Engineer: The target is a GatB/YqeY domain-containing protein from the unclassified Parcubacteria group, possibly just one domain of it. What is the site like?

Analyst: It is largely helical and includes the end of the chain, where hydrophobic side chains lie among charged ones. All structures and outcomes here are model predictions, with no experimental test behind them.

Engineer: Here is the target sequence: MSLKQKIQEDLNSALKARENLKRVVLSSLLSAIHNKEIEKRTIQKLQEAAELTDEEIIKVIQTEIKKRKQAIELYEKGNRPELAKKEKEEMDILLKYILI

The starting nanobody, our first reference, is: QVQLVETGGGSVQAGDSLTLSCAASERTDDDWFMGWYRQVPGKEREPVAALHIGTGVTNYADSVEGRFTISRDNAKNTMYLRMSSLKPEDTAVYYCAATGDYFPSGTLDYWGQGTQVTVSS

This is the structural model for those sequences.
């Protein structure tokens, strides 16, 4: 089972279990993956959408994690610990996909 | 250069518990990952459990989830794998690994020498 398929199955499960934060994070991740597939198609001049490999998807996930690390730093400097906490929770969801 | 040394392997009966340790020679970066792989003779190494050092986020292979617990003592630079409800299928050489990249694929930066776990029925 591909990493993209795993993410989609986890989104479906989060919808059924009403896990709102996980649903939003995974939906956003799938959108980021889709945008990269469009970019890959354009760069490679393909007639059809090009799917990302699992390695390419991991790079998308790493980029999404980096964005959240940067946001956490800014929110902590700005004394907004509630916003930093939300970013940490989102980052933890993403981290699971680049573990096992 | 990080050196990893596994200890705690041995022979046990099905249903027993065993804890493996992995001592790191120096503190790794908070952005690093550590974890355990295992290898049955004649098969490829497979991931078992991993953690992200800075956040403490963990994950497990489906085959061990609910039975194994990975943890880390930051003060000792030591990672643990507590294995409970052991099955004969868990018999393997267990390797500690560490990387600054993602854990489940690719070339890992550091590996231990391995420790044998044997589970008899």
């Amino acid at each position: 089972m591909s990493l993209k398929q795993k993410i989609q199955e986890d989104l479906n499960s989060a919808l059924k279990a009403r896990e709102n934060l996980k649903r939003v994070v995974l939906s956003s991740l799938l959108s980021a993956i889709h945008n990269k597939e469009i970019e890959k198609r354009t760069i490679q001049k393909l007639q059809e959408a090009a799917e990302l490999t699992d390695e390419e998807i991991i790079k998308v996930i790493q980029t999404e994690i980096k964005k959240r690390k940067q946001a956490i730093e800014l929110y902590e400097k700005g004394n907004r610990p509630e916003l930093a906490k939300k970013e940490k929770e989102e980052m933890d969801i993403l981290l699971k996909y680049i573990l096992i | 250069q990080v050196q990893l040394v596994e200890t705690g392997g041995g022979s046990v009966q099905a249903g027993d518990s065993l804890t493996l340790s992995c001592a790191a020679s120096e503190r790794t970066d908070d952005d690093w990952f550590m974890g355990w792989y295992r290898q049955v003779p004649g098969k490829e190494r497979e991931p078992v459990a991993a953690l992200h050092i800075g956040t403490g986020v963990t994950n497990y292979a489906d085959s061990v989830e609910g039975r194994f617990t990975i943890s880390r003592d930051n003060a000792k630079n030591t990672m643990y794998l507590r294995m409970s409800s052991l099955k004969p299928e868990d018999t393997a050489v267990y390797y500690c690994a560490a990387t600054g990249d993602y854990f489940p694929s690719g070339t890992l930066d550091y590996w231990g020498q391995g420790t044998q776990v044997t589970v008899s029925s």

Numbering runs sequentially along each chain, without an antibody scheme. What does trial 1, Phe33Pro with Thr58Gly, do?

Analyst: It underperforms badly in silico. The binder's Phe33, in CDR1, rests on target Leu95, Ile98 and Leu99, while Thr58 in CDR2 has a backbone hydrogen bond to target Lys96. The variant has no reliable pose. Proline restricts a backbone and glycine loosens it, so either could disturb these contacts.

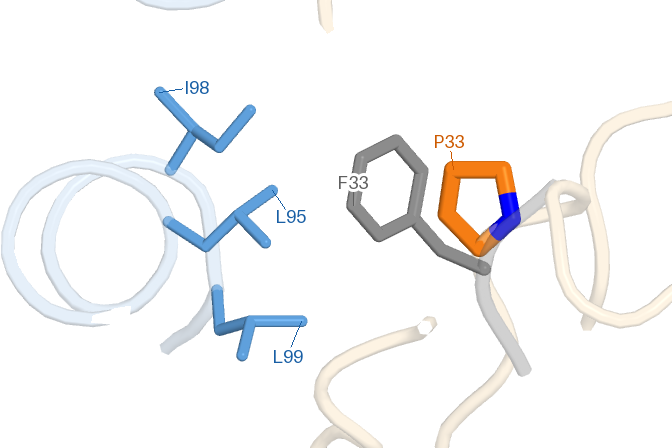
Phe33Pro overlaid on the earlier pose beside target Leu95, Ile98 and Leu99, with the old side chain gray, the new orange and target residues blue. Only one of the repeated predictions is pictured each time, with dashes for its possible hydrogen bonds; some don't hold up in repeat predictions, and the text doesn't count them.

Engineer: Trial 2 is Phe33Leu alone. How does it fare?

Analyst: It is computed to be unfavorable, and its placement is uncertain. Leucine remains hydrophobic but is smaller, so in this background it may cover target Leu95, Ile98 and Leu99 less well than the ring.

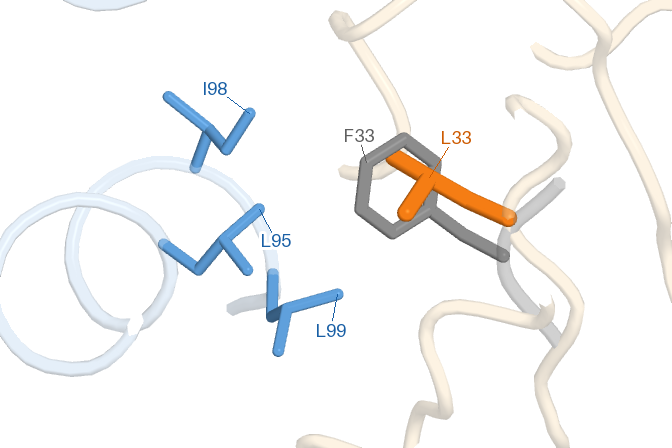
Phe33Leu beside target Leu95, Ile98 and Leu99.

Engineer: And Val57Thr with Ser105Asp, in trial 3?

Analyst: The pair underperforms in silico, leaving no dependable pose. Val57 in CDR2 sits against target Asp92, Leu95, Lys96 and Leu99, whereas Ser105 in CDR3 only grazes target Ile58. Threonine keeps valine's shape but puts a hydroxyl near the leucines, a plausible cost, though the added charge could also matter.

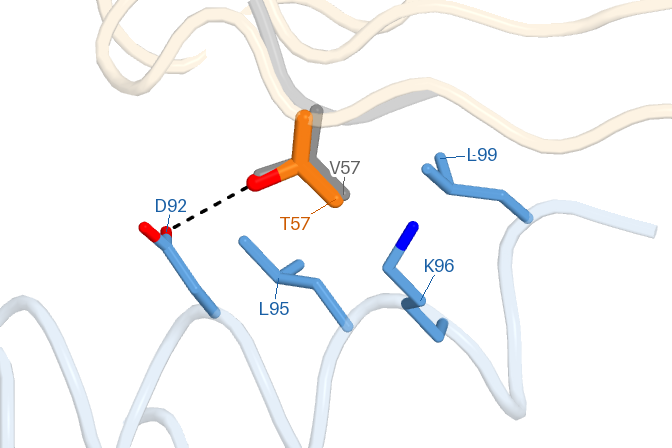
Val57Thr beside target Asp92, Leu95, Lys96 and Leu99.

Engineer: What about trial 4, Asn59Arg?

Analyst: This substitution is computed to be unfavorable. Asn59 in CDR2 hydrogen-bonds to the backbone of target Lys96 and leans on Leu99. With arginine, the binder cannot be placed confidently. A long cation probably cannot reproduce the short amide's geometry, and the nearby lysine may repel it.

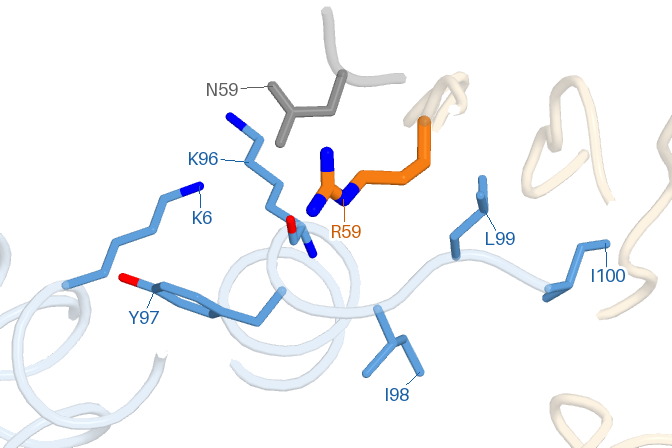
Asn59Arg beside target Lys96, Ile98, Leu99 and Ile100.

Engineer: Trial 5 makes His52Asp. What follows?

Analyst: The variant underperforms by a wide margin in silico. His52 in CDR2 lies against target Leu95, and no trustworthy pose emerges with aspartate. Pressing a carboxylate against leucine would strip away its water without supplying a partner, which may explain the drop.

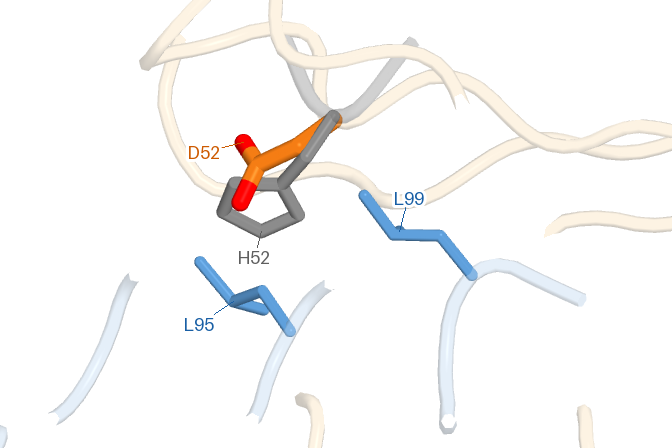
His52Asp beside target Leu95 and Leu99.

Engineer: How does trial 6, Phe33Ile with Ala50Glu, compare?

Analyst: It is computed to be unfavorable, with the pose unresolved. Ala50 in CDR2 nestles against target Leu99 and Ile100, where a larger, charged glutamate seems ill suited. Isoleucine also removes the ring at binder position 33, so the effects cannot be separated.

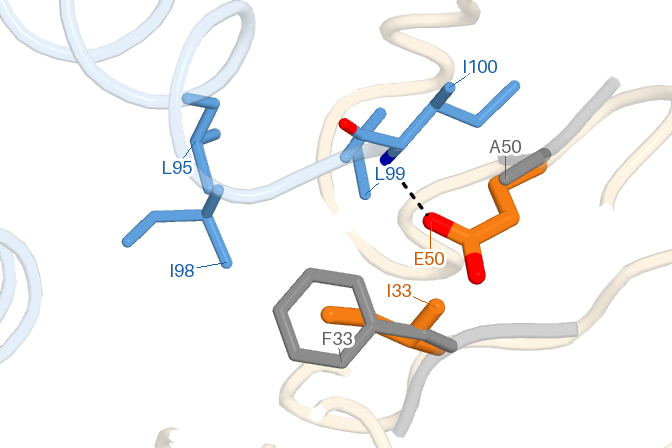
Ala50Glu and Phe33Ile beside target Leu95, Ile98, Leu99 and Ile100.

Engineer: Trial 7 combines Phe33Leu and Pro104Arg. What happens?

Analyst: It strongly outperforms in silico, and both substitutions enter the reference. Leu33 keeps target Ile98 and Leu99 but gives up Leu95. In CDR3, Pro104 touches target Ile98, Leu99 and Ile100; its replacement, Arg104, retains Ile100 and forms a salt bridge with target Asp54. Binder Tyr102 also gains contact with target Glu55. Since Phe33Leu alone underperforms, arginine appears to make the difference, perhaps by reaching that acidic neighbor. Whether it needs Leu33 is unknown.

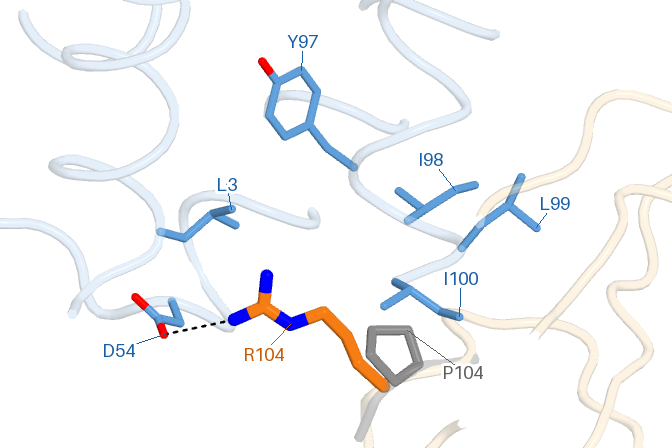
Pro104Arg beside target Asp54, Ile98, Leu99 and Ile100.

Engineer: What comes of Thr55Val with Tyr102His in trial 8?

Analyst: Against the updated reference, it is computed to be very unfavorable. Thr55 in CDR2 touches target Leu95, and Tyr102 in CDR3 spans target Glu55, Ile58 and Ile98. The variant lacks a credible pose. Valine ought to suit a leucine neighbor, so the lost threonine hydroxyl or the histidine may be responsible.

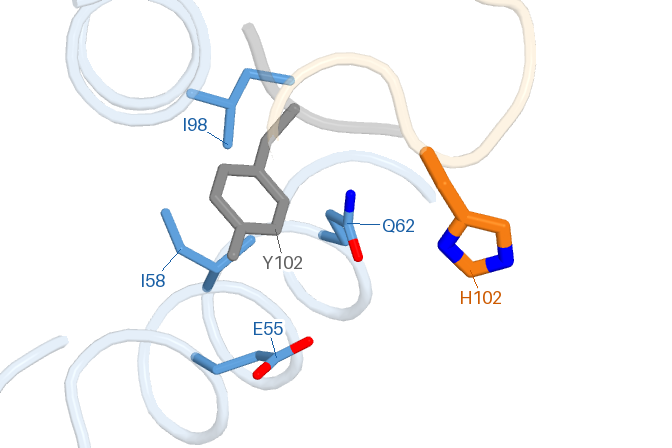
Tyr102His overlaid on the earlier pose beside target Glu55, Ile58, Gln62 and Ile98.

Engineer: And trial 9, Thr58Met with Tyr102Gly?

Analyst: This pair underperforms in silico. Met58 loses threonine's backbone hydrogen bond and only brushes target Lys96 and Leu99. Gly102, having no side chain, makes just glancing contact with target Ile58, Gln62 and Ile98. Both loops seem to loosen their hold, and either could account for the result.

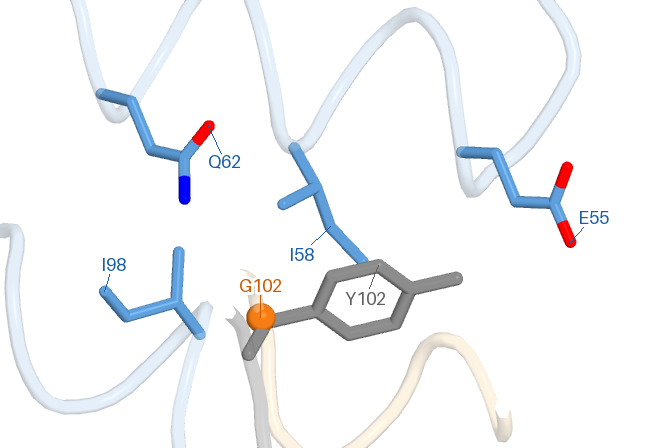
Tyr102Gly beside target Glu55, Ile58, Gln62 and Ile98.

Engineer: Trial 10 pairs Thr55Pro with Tyr102His. How does that go?

Analyst: It underperforms severely in silico, without a settled pose. Proline could distort CDR2 where Thr55 meets target Leu95. Histidine, which replaces the tyrosine lying on target Ile58 and Ile98, is shared with trial 8, but both trials also remove Thr55, so neither isolates a cause.

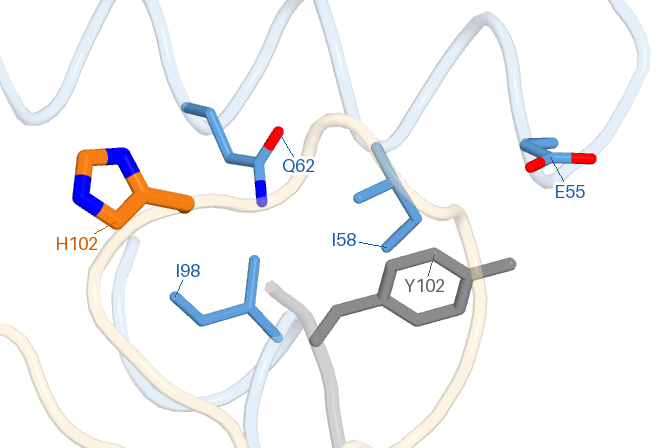
Tyr102His overlaid on the earlier pose near target Glu55, Ile58, Gln62 and Ile98.

Engineer: What do Asp31Leu and Asp101Glu do in trial 11?

Analyst: Together they are computed to be highly unfavorable. Asp31 in CDR1 forms a salt bridge with target Lys69, and Asp101 in CDR3 hydrogen-bonds to target Gln62. No convincing pose remains. Leucine cannot pair with a charge, and glutamate's extra length may misplace the hydrogen bond.

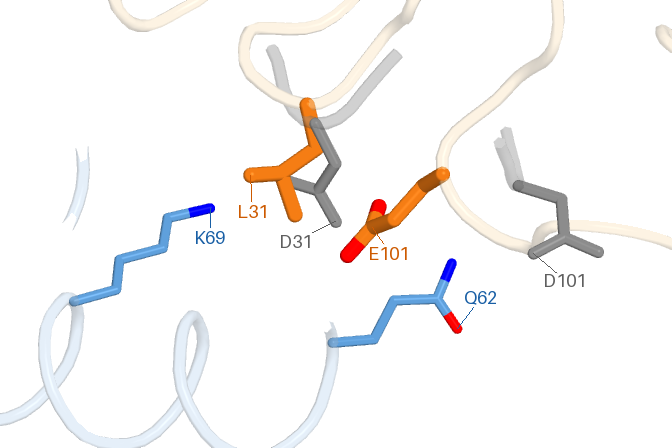
Asp101Glu and Asp31Leu overlaid on the earlier pose beside target Gln62 and Lys69.

Engineer: Trial 12 is His52Tyr. What is the result?

Analyst: It underperforms in silico, although tyrosine still lies on target Leu95. Binder Thr55 shifts from Leu95 to a hydrogen bond with target Asp92, and binder Phe103 gains target Ile65. Meanwhile Leu33 loses target Ile98, and Asp101 loses its bond to target Gln62. The larger ring seems to shift the interface, and the new contacts apparently do not repay the losses.

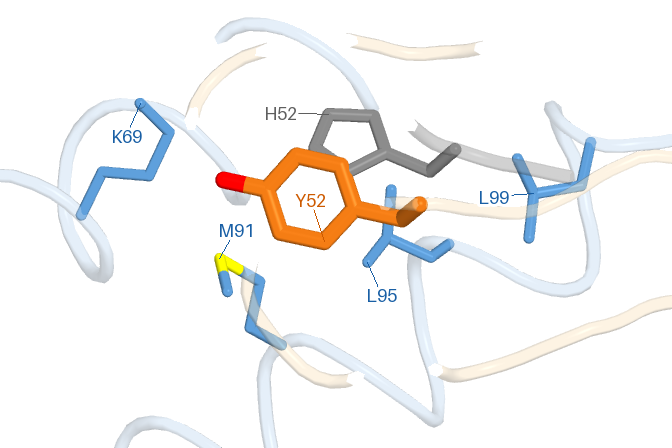
His52Tyr beside target Lys69, Met91, Leu95 and Leu99.

Engineer: How about Leu33Gln with Arg104Lys, in trial 13?

Analyst: The combination is computed to be strongly unfavorable, and its pose is unreliable. Glutamine brings a polar amide to where Leu33 meets target Ile98 and Leu99. Lysine keeps the charge but lacks arginine's broad guanidinium group, so it may engage target Asp54 and Ile100 less well. Either could contribute.

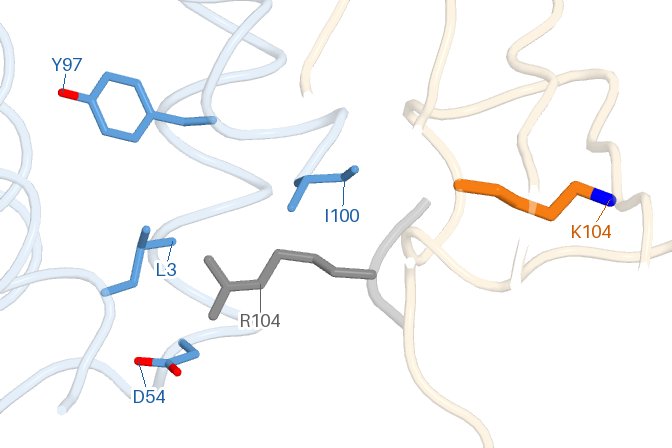
Arg104Lys overlaid on the earlier pose beside target Asp54, Tyr97 and Ile100.

Engineer: Trial 14 makes Leu33Phe and Asn59Val. Where does it land?

Analyst: It greatly underperforms in silico, with no clear placement. Valine cannot make Asn59's side-chain hydrogen bond to the backbone of target Lys96, a plausible cause. Yet the restored ring, replacing leucine against target Ile98 and Leu99, might also fit poorly alongside Arg104.

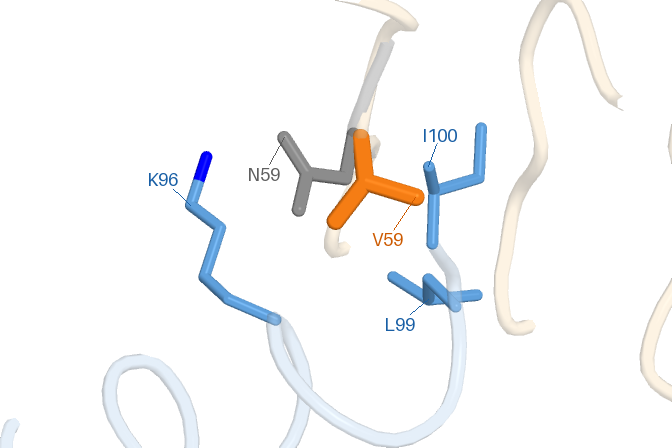
Asn59Val overlaid on the earlier pose beside target Lys96, Leu99 and Ile100.

Engineer: What does Thr107Ser do in trial 15?

Analyst: It is computed to be favorable and joins the reference. Neither residue at this CDR3 position has lasting contact with the target, and binder Tyr102 loses target Glu55. The contacts do not explain the gain, though removing a methyl group might let the loop settle differently.

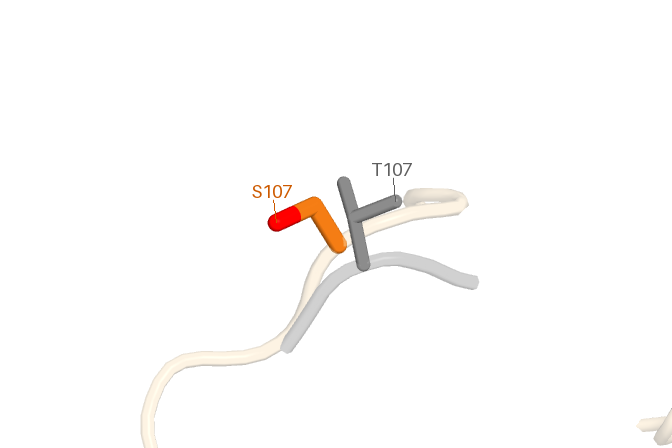
Thr107Ser, with no target residue near enough to be drawn.

Engineer: And trial 16, Leu51Met with Tyr102Asp?

Analyst: It is about neutral in silico, so the reference stands. In CDR2, Met51 only skims target Leu99, as leucine does. Asp102 keeps tyrosine's contact with target Ile58 but loses Ile98. Binder Arg104 picks up Ile98, perhaps compensating, while Val57 loses target Leu99. An aromatic ring at binder position 102 thus appears dispensable here.

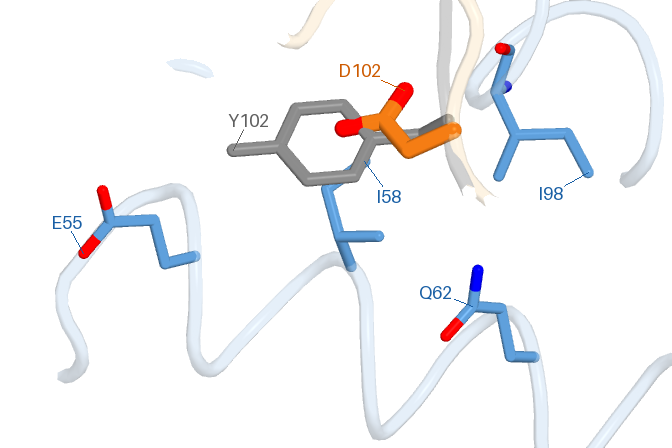
Tyr102Asp beside target Glu55, Ile58, Gln62 and Ile98.

Engineer: Trial 17 puts Leu51Met with Val57Trp. How does it compare?

Analyst: It is computed to be markedly unfavorable, yielding no firm pose. Tryptophan may be too bulky for valine's place among target Asp92, Leu95, Lys96 and Leu99. Met51, replacing a residue on the fringe of Leu99, is tolerated in trial 16, which points toward tryptophan without proving it.

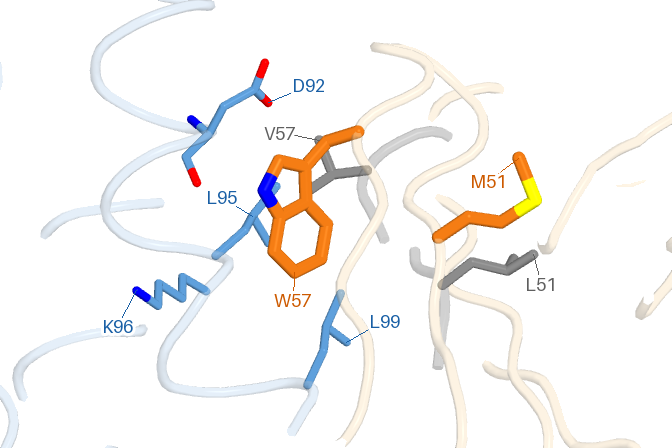
Val57Trp and Leu51Met beside target Asp92, Leu95, Lys96 and Leu99.

Engineer: Which design is best overall?

Analyst: The one from trial 15, carrying Phe33Leu, Pro104Arg and Thr107Ser. It far outperforms the start in silico, with a moderately confident predicted interface. Its sequence is: QVQLVETGGGSVQAGDSLTLSCAASERTDDDWLMGWYRQVPGKEREPVAALHIGTGVTNYADSVEGRFTISRDNAKNTMYLRMSSLKPEDTAVYYCAATGDYFRSGSLDYWGQGTQVTVSS

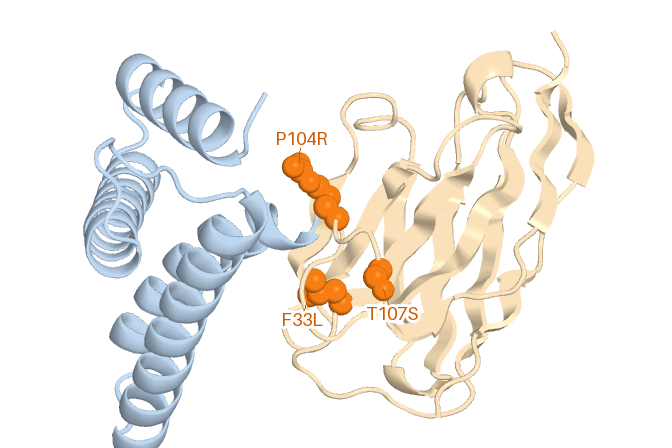
The final complex, with the target pale blue, the binder pale orange and side chains that differ from the start as orange spheres.

Engineer: So what does this target want from a binder?

Analyst: The predictions favor close coverage of target Leu95, Ile98, Leu99 and Ile100 by modestly sized, uncharged side chains: Leu33, Ala50, His52, Thr55 and Val57, with framework Pro47 touching Ile100. Hydrogen bonds run from binder Thr58 and Asn59 to target Lys96, and between the backbones of binder Phe103 and target Ile98. Binder Asp31 and Asp101 supply short acidic partners for target Lys69 and Gln62.

In CDR3, the predictions favor Ser107 and Arg104, the latter paired with Leu33. Arginine's contact with target Ile100 persists in the final model, but the Asp54 salt bridge does not, so that bridge is an uncertain explanation. Binder position 102 allows some latitude.

The predictions argue against aspartate or tyrosine at binder position 52 and arginine at 59. Less certainly, because those substitutions come in pairs, they disfavor polar residues at 33, charge at 50, and added polarity or bulk at 57.